The target is a DNA-binding MarR family transcriptional regulator from Hyphomicrobiales.

Target sequence: MENSDKPTLPFQSKAEWPFYWITRVSARYTFEMDRLLKQQGLDVSRWRVLSSLREHGNLSVSEIAEFCILKLNTTTKIVQRMAAEGLVKTRVSPSDARVTEVSLTEAGAEAGLKAAKTASRVFERTFTDISEDDLRRVNQVLEEIFERLA

Starting minibinder sequence: GYNFDFDDMDPYDIAEMALEAYLNGDKELLEYILKNGGTFEEFLEITASLDGYEDKDKLDFFDYLIEYF

Structure prediction before any mutation:
């Protein structure tokens, strides 16, 4: 490393690794969001399904699985639960009988909107006193890392 | 050995089995479930939603999941 000021050796502690914090922030955020969504009769998994449908319109179960980063089998079971709860409707695609299309019900759209407001409150509390410049820089770095790991 | 068909099981039941195995100290069962029953994201998200467990127990399990995966 004599030709660079940047370290080439492993970090001396785990807390100097960005992945240490990325993983822990994700877990802490998931826990906090779920605690709040429970008050609305939801959980994080249901919220991510609702959010995907709100953003993209009708989706296949496989497209939902991709957006939610879940296995197809897991997503199928979650969608089935949500359909039984009246949050979504399912139908076999008219163009491909192997495809299940999922759409929001009126109740699902209302639940999704309430959950989005909850997510906004968590964001506001979490990012109190974090500047827009710092937020932008964090997003830029994380996106670059994401692309390099592809 | 174990004979679970995780693909046919409810993911909330799988996550509860994992959390119960963790709390009971059944490391062999726990590692089998984590290896075969889902992804880190699935276990993290679905365990967070389980009713009837103390927050401390879920958070301790999350620390375990982070180290396992």
């Amino acid at each position: 490393m004599e030709n660079s000021d940047k370290p080439t050796l492993p970090f001396q502690s785990k807390a100097e690794w960005p992945f240490y914090w990325i993983t822990r922030v994700s877990a802490r955020y998931t826990f906090e969001m779920d605690r709040l969504l429970k008050q609305q009769g939801l959980d994080v998994s249901r919220w991510r399904v609702l959010s995907s449908l709100r953003e993209h319109g009708n989706l296949s179960v496989s497209e939902i699985a991709e957006f939610c980063i879940l296995k197809l089998n897991t997503t199928t079971k979650i969608v089935q639960r949500m359909a039984a709860e009246g949050l979504v409707k399912t139908r076999v695609s008219p163009s491909d009988a192997r495809v299940t299309e999922v759409s929001l019900t009126e109740a699902g759209a209302e639940a999704g909107l309430k959950a989005a407001k909850t997510a906004s409150r968590v964001f506001e509390r979490t990012f109190t006193d974090i500047s827009e410049d710092d937020l932008r820089r964090v997003n830029q770095v994380l996106e670059e890392i994401f692309e390099r790991l592809a | 050995g174990y004979n679970f068909d995780f693909d046919d099981m409810d993911p909330y039941d799988i996550a509860e089995m994992a959390l119960e195995a963790y709390l009971n100290g059944d490391k062999e069962l726990l590692e089998y479930i984590l290896k075969n029953g889902g992804t880190f994201e699935e276990f993290l998200e679905i365990t967070a939603s389980l009713d009837g467990y103390e927050d401390k127990d879920k958070l301790d399990f999350f620390d375990y999941l982070i180290e396992y995966f």

All structures here are predicted, and every verdict on binding is computed from their interfaces rather than measured.

Consider D7P+E45Y, which is predicted to leave binding about where it is. In the binder's first loop, P7 hydrogen-bonds to target N73 through its backbone, replacing the bond and packing of D7. On helix 3, E45 has a salt bridge to target R48 and a hydrogen bond to target S45. Y45 gives these up, along with contact to target V44, but hydrogen-bonds to R48 and reaches L70. The exchanges may roughly cancel, and the starting sequence remains the working design.

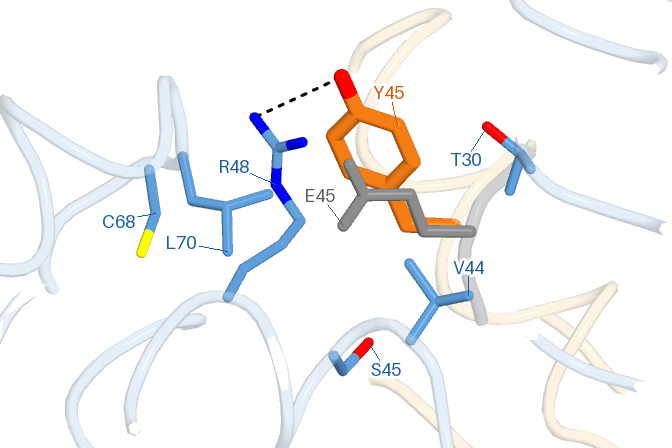
E45Y beside target T30, V44, S45, R48 and L70, with the old side chain gray, the new one orange and target residues blue. In every panel, a dashed line is a polar contact in that particular model; the text counts only contacts that most of the models share.

The interface after D7S+I66F is predicted to be less stable. Originally, binder D7 bonds to target N73, and I66 on helix 4 rests against target T23 and R24. The variant cannot be placed on the target with confidence, so either the shorter serine or the bulkier ring could be responsible. Neither swap is kept.

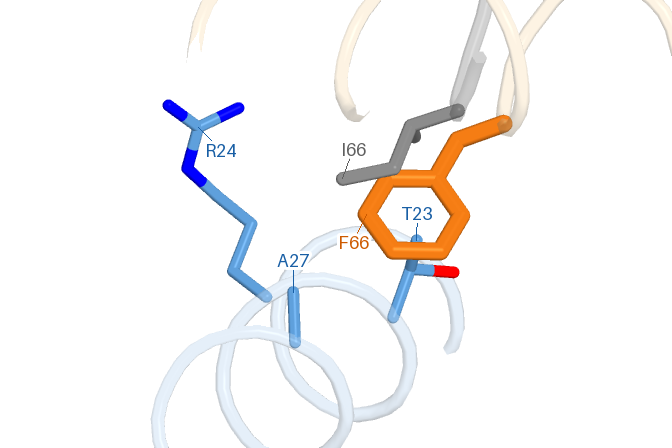
I66F with target T23, R24 and A27.

Predicted binding strength for the S49T+L50M variant is far lower than for the working design. Binder S49, at the end of helix 3, lies against target D43 and bonds to K38 through its backbone, while the loop residue L50 only grazes K38. No reliable binding mode emerges. Threonine's extra methyl group may crowd a tight spot, though methionine could also contribute. Both are discarded.

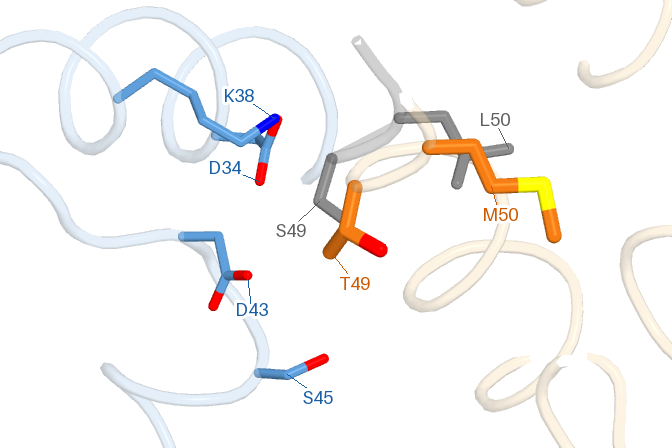
S49T and L50M near target D34, K38, D43 and S45.

Against the target, the E45I form is predicted to perform better than the working design. Isoleucine loses glutamate's polar bonds and sits against target V44, S45 and R48. Binder E41 takes over the salt bridge to R48, and binder Y12 shifts its hydrogen bonding from target D43 and R46 to S45. The site apparently suits a compact hydrophobic side chain, with a neighbor pairing the charge. E45I is carried forward.

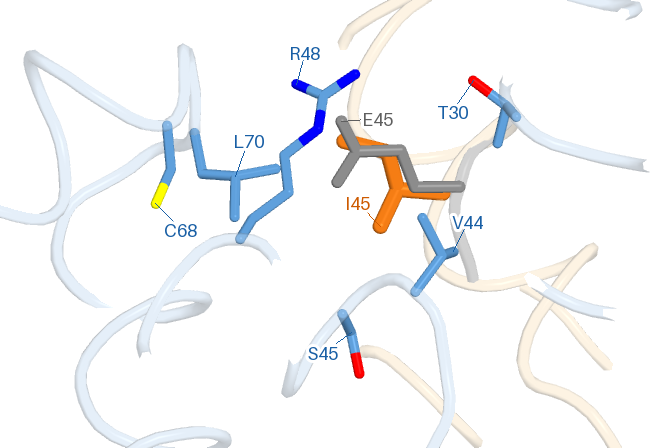
E45I among target T30, V44, S45, R48 and L70.

Consider D51N+F62M, which is expected to improve binding. In the loop after helix 3, N51 replaces a salt bridge to target K38 with a hydrogen bond. On helix 4, F62 contacts target F31, whereas M62 reaches A27 as well, perhaps because a flexible chain follows the surface more closely than a ring. Binder Y12 also regains target D43 and R46. This candidate cannot divide the credit between its swaps, and both enter the working design.

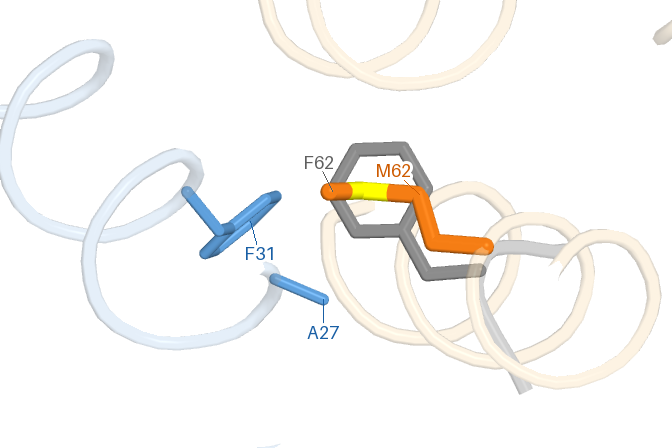
F62M next to target A27 and F31.

The modelled interface after L59Q is less stable. This helix 4 position lies against target F31 with either side chain, but a polar amide is probably a poorer partner than leucine for an aromatic ring. Contacts shift elsewhere too, with binder D7 losing its bond to target N73 and binder T39 leaving target K71. L59 stays.

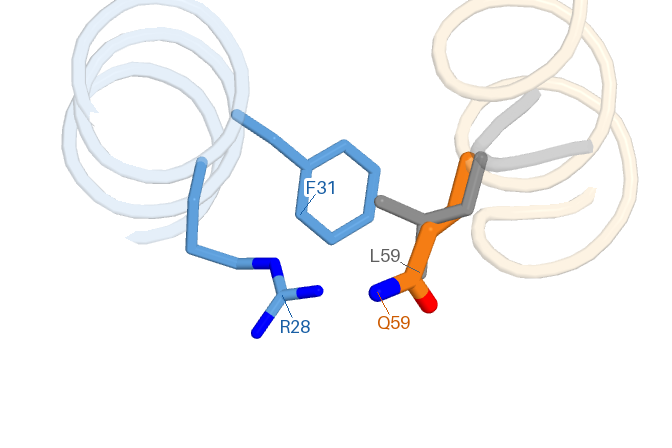
L59Q beside target R28 and F31.

Binding strength for the S49N variant is predicted to fall far below that of the working design. Serine fits against target D43 with its backbone bonded to K38, while asparagine yields no trustworthy model of the complex. Here the swap stands alone, and together with the earlier threonine candidate it suggests that there is little room for anything larger. S49 is retained.

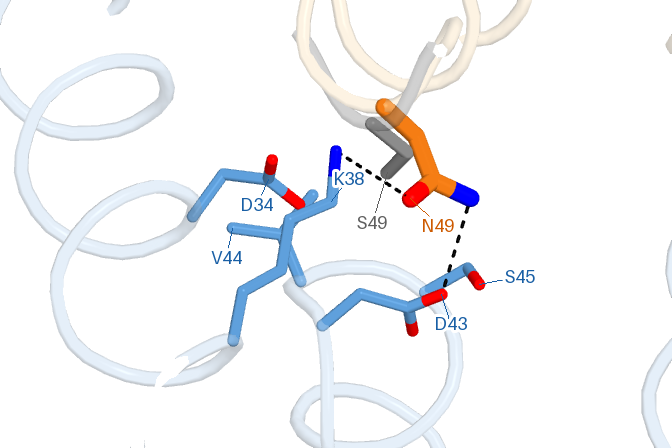
S49N near target D34, K38, D43, V44 and S45.

Against the target, the I45Y+A48M form performs far worse in prediction than the working design. On helix 3, binder I45 touches target T30, V44, S45, R48 and L70, and tyrosine loses S45 and L70. Binder M48 adds target T30 to alanine's contacts with F31 and D34, but the salt bridge from binder E41 to target R48 disappears. Two enlarged side chains may hold the helix away from its best position. The pair is dropped.

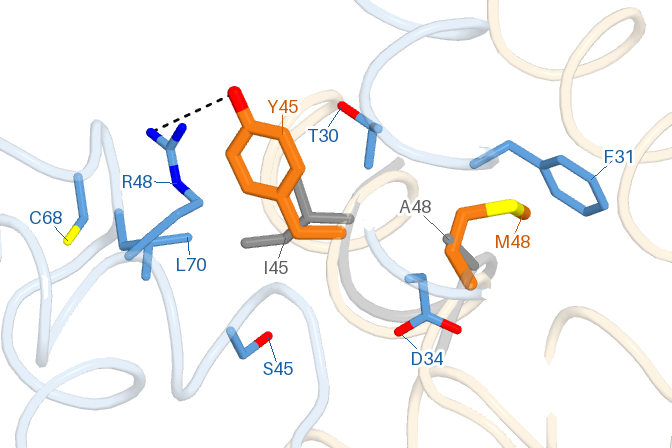
I45Y and A48M with target T30, F31, D34, S45, R48 and L70.

Consider T39S+I46E, which is predicted to worsen binding greatly. In the loop before helix 3, the shorter S39 loses threonine's packing on target K71. Binder I46 only brushes target T74, and E46 only brushes target S45, so the new charge finds no salt bridge. Binder Y12 also loses its bonds to target D43 and R46. Lost packing and an unpaired charge are both plausible costs, and neither swap survives.

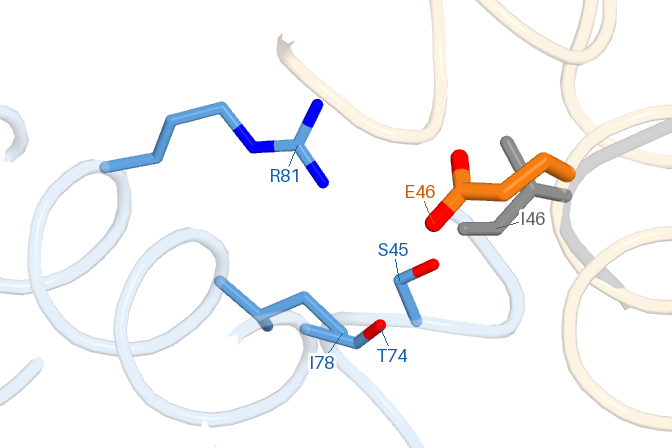
I46E with target S45, T74, I78 and R81.

The interface after D55M is computed to be less stable. Binder D55, on helix 4, rests against target F31, while methionine makes only glancing contact with F31 and R35. Binder L44 gains some packing, but binder D7 and T39 lose their hold on target N73 and K71. Adding hydrophobic bulk near an aromatic ring seems of little use unless it settles there. D55 remains.

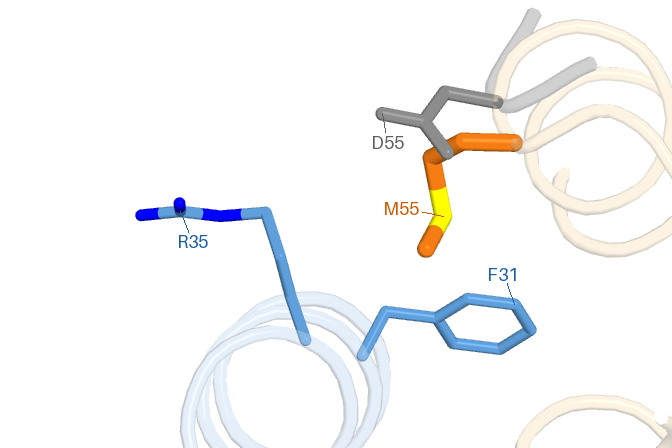
D55M near target F31 and R35.

Expected binding strength for the L44F+M62F variant is far lower than for the working design. Binder F44 on helix 3 adds target T30 to leucine's contact with A27, while F62 keeps target F31 but loses A27. Binder I45 and A48 lose contact with T30 and F31, respectively. Two rigid rings on the same stretch of target helix may displace their neighbors, and the working design is unchanged.

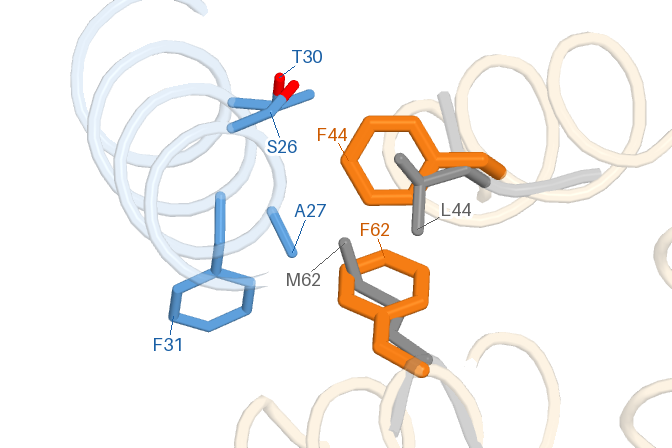
L44F and M62F facing target S26, A27, T30 and F31.

Against the target, the E42Q form is predicted to perform far worse than the working design. On helix 3, both side chains lie against target L70, K71 and T74 and hydrogen-bond to T74 and the K71 backbone. The contacts therefore do not explain the drop. One possibility is that the negative charge matters beside a lysine and a backbone NH group. E42 is kept.

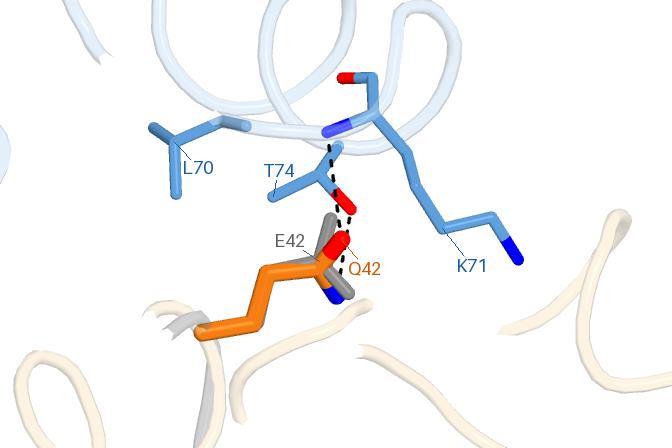
E42Q beside target L70, K71 and T74.

Consider D8P+M9F, which sharply weakens predicted binding. The original loop residues only skim target K77, and their replacements make no lasting contact. Farther away, binder I45 loses target T30 and V44, and binder E41 loses packing on target R48. Proline's restricted backbone or phenylalanine's bulk might reshape the loop and disturb how the binder sits. Both swaps are set aside.

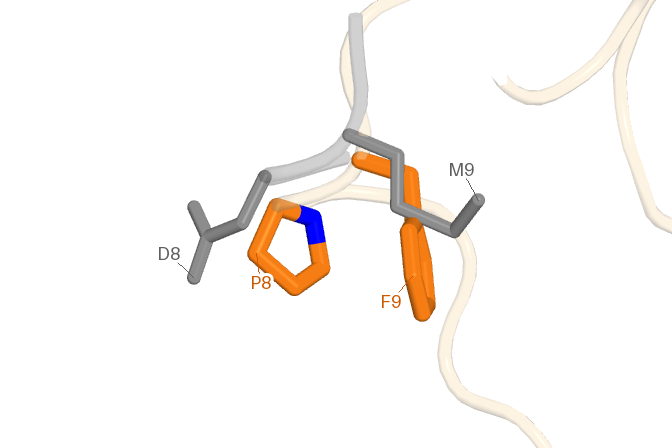
D8P and M9F, with no target residue close enough to be drawn.

The interface after L29Y+I46F is predicted to be more stable. Binder position 29, on helix 2, has no regular contact with the target before or after. On helix 3, where I46 hardly reaches target T74, F46 lies against S45, T74 and I78. Binder D7 also gains a salt bridge to target K71 and backbone bonds to N73 and K77. A ring filling spare space is the likelier explanation, although Y29 could act indirectly. Both join the working design.

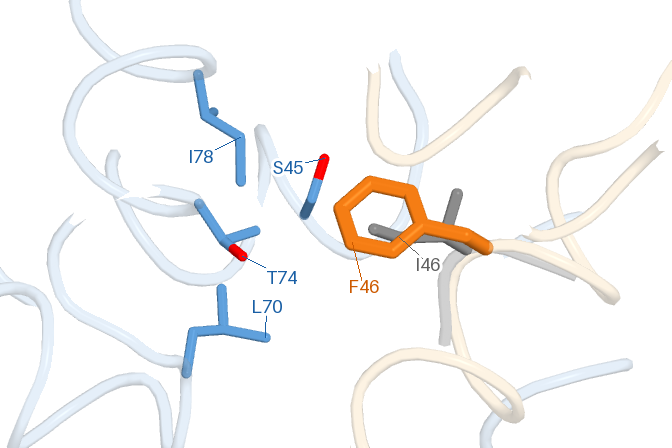
I46F among target S45, L70, T74 and I78.

Predicted binding strength for the E28D variant is about level with the working design. Neither side chain at this helix 2 position engages the target, and the charge is preserved, so the lack of an effect is unsurprising. E28 stays.

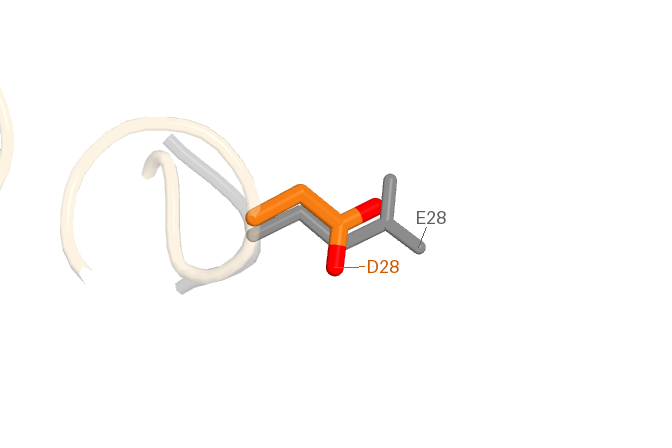
E28D, with no target residue near enough to be drawn.

Against the target, the N51D form is expected to perform on a par with the working design. Aspartate restores the salt bridge to target K38, while the backbone bonds from binder A48 and L50 to that lysine are lost. Either residue seems to serve, which suggests that F62M supplied most of the earlier gain from D51N+F62M, though the background has since changed. N51 is retained.

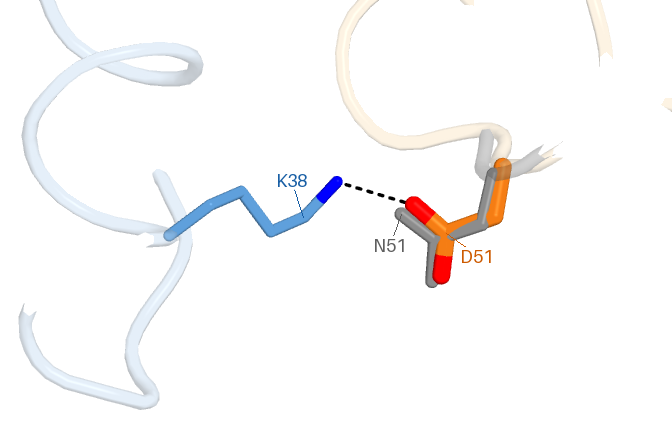
N51D beside target K38.

Consider L44I, which leaves predicted binding essentially unchanged. On helix 3, isoleucine keeps leucine's contact with target A27 and adds T30, while binder L50 and N51 lose their bonds to target K38. The position appears to tolerate either of these similarly sized hydrophobic residues, and L44 remains.

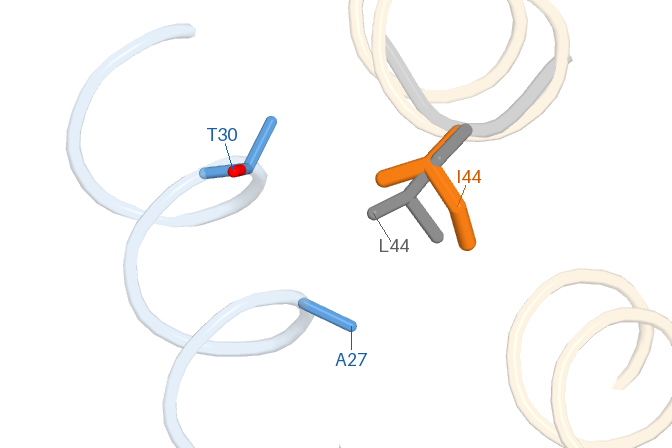
L44I next to target A27 and T30.

The best design overall carries L29Y+E45I+I46F+D51N+F62M. It is predicted to bind far better than the starting design, with a confidently modelled interface.

Final sequence: GYNFDFDDMDPYDIAEMALEAYLNGDKEYLEYILKNGGTFEEFLIFTASLNGYEDKDKLDFMDYLIEYF

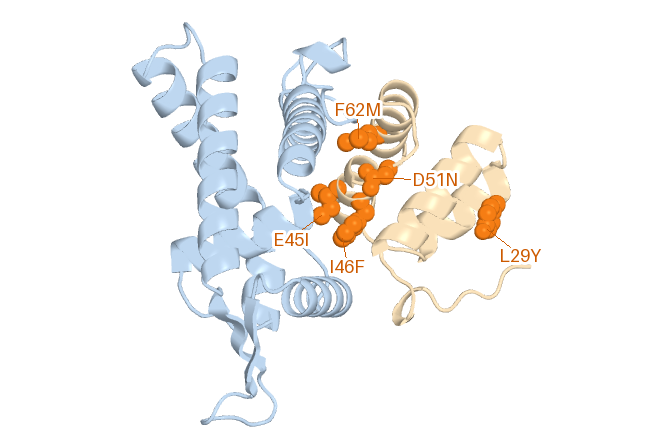
The whole final complex, with the target pale blue, the binder pale orange and side chains that differ from the start shown as orange spheres.

For this target, the predictions favor a binder whose helix 3 presents well-fitted hydrophobic side chains. That means isoleucine at binder position 45, against target T30, V44, S45 and L70, and probably phenylalanine at 46, against target T74 and I78. Leucine or isoleucine serves at 44. On helix 4, they favor leucine at 59 and probably methionine at 62, covering target F31 and A27, with aspartate retained at 55.

Around this packing, the predictions favor a negatively charged E42 by target K71 and T74, a small S49 by target D43, and either asparagine or aspartate at 51 for target K38. Binder E41 pairs with target R48, and Y12 bonds to target D43, S45 and R46. Binder D7, D10 and E67 supply further salt bridges to the target's basic surface, although none of these supporting residues is tested alone.

The single swaps to avoid are E42Q, S49N, D55M and L59Q. The predictions also disfavor paired increases in bulk at binder positions 45 and 48 or 44 and 62, as well as D7S+I66F, D8P+M9F, T39S+I46E and S49T+L50M, without showing which member of each pair is responsible. Extra size appears to pay only where the target leaves room for it.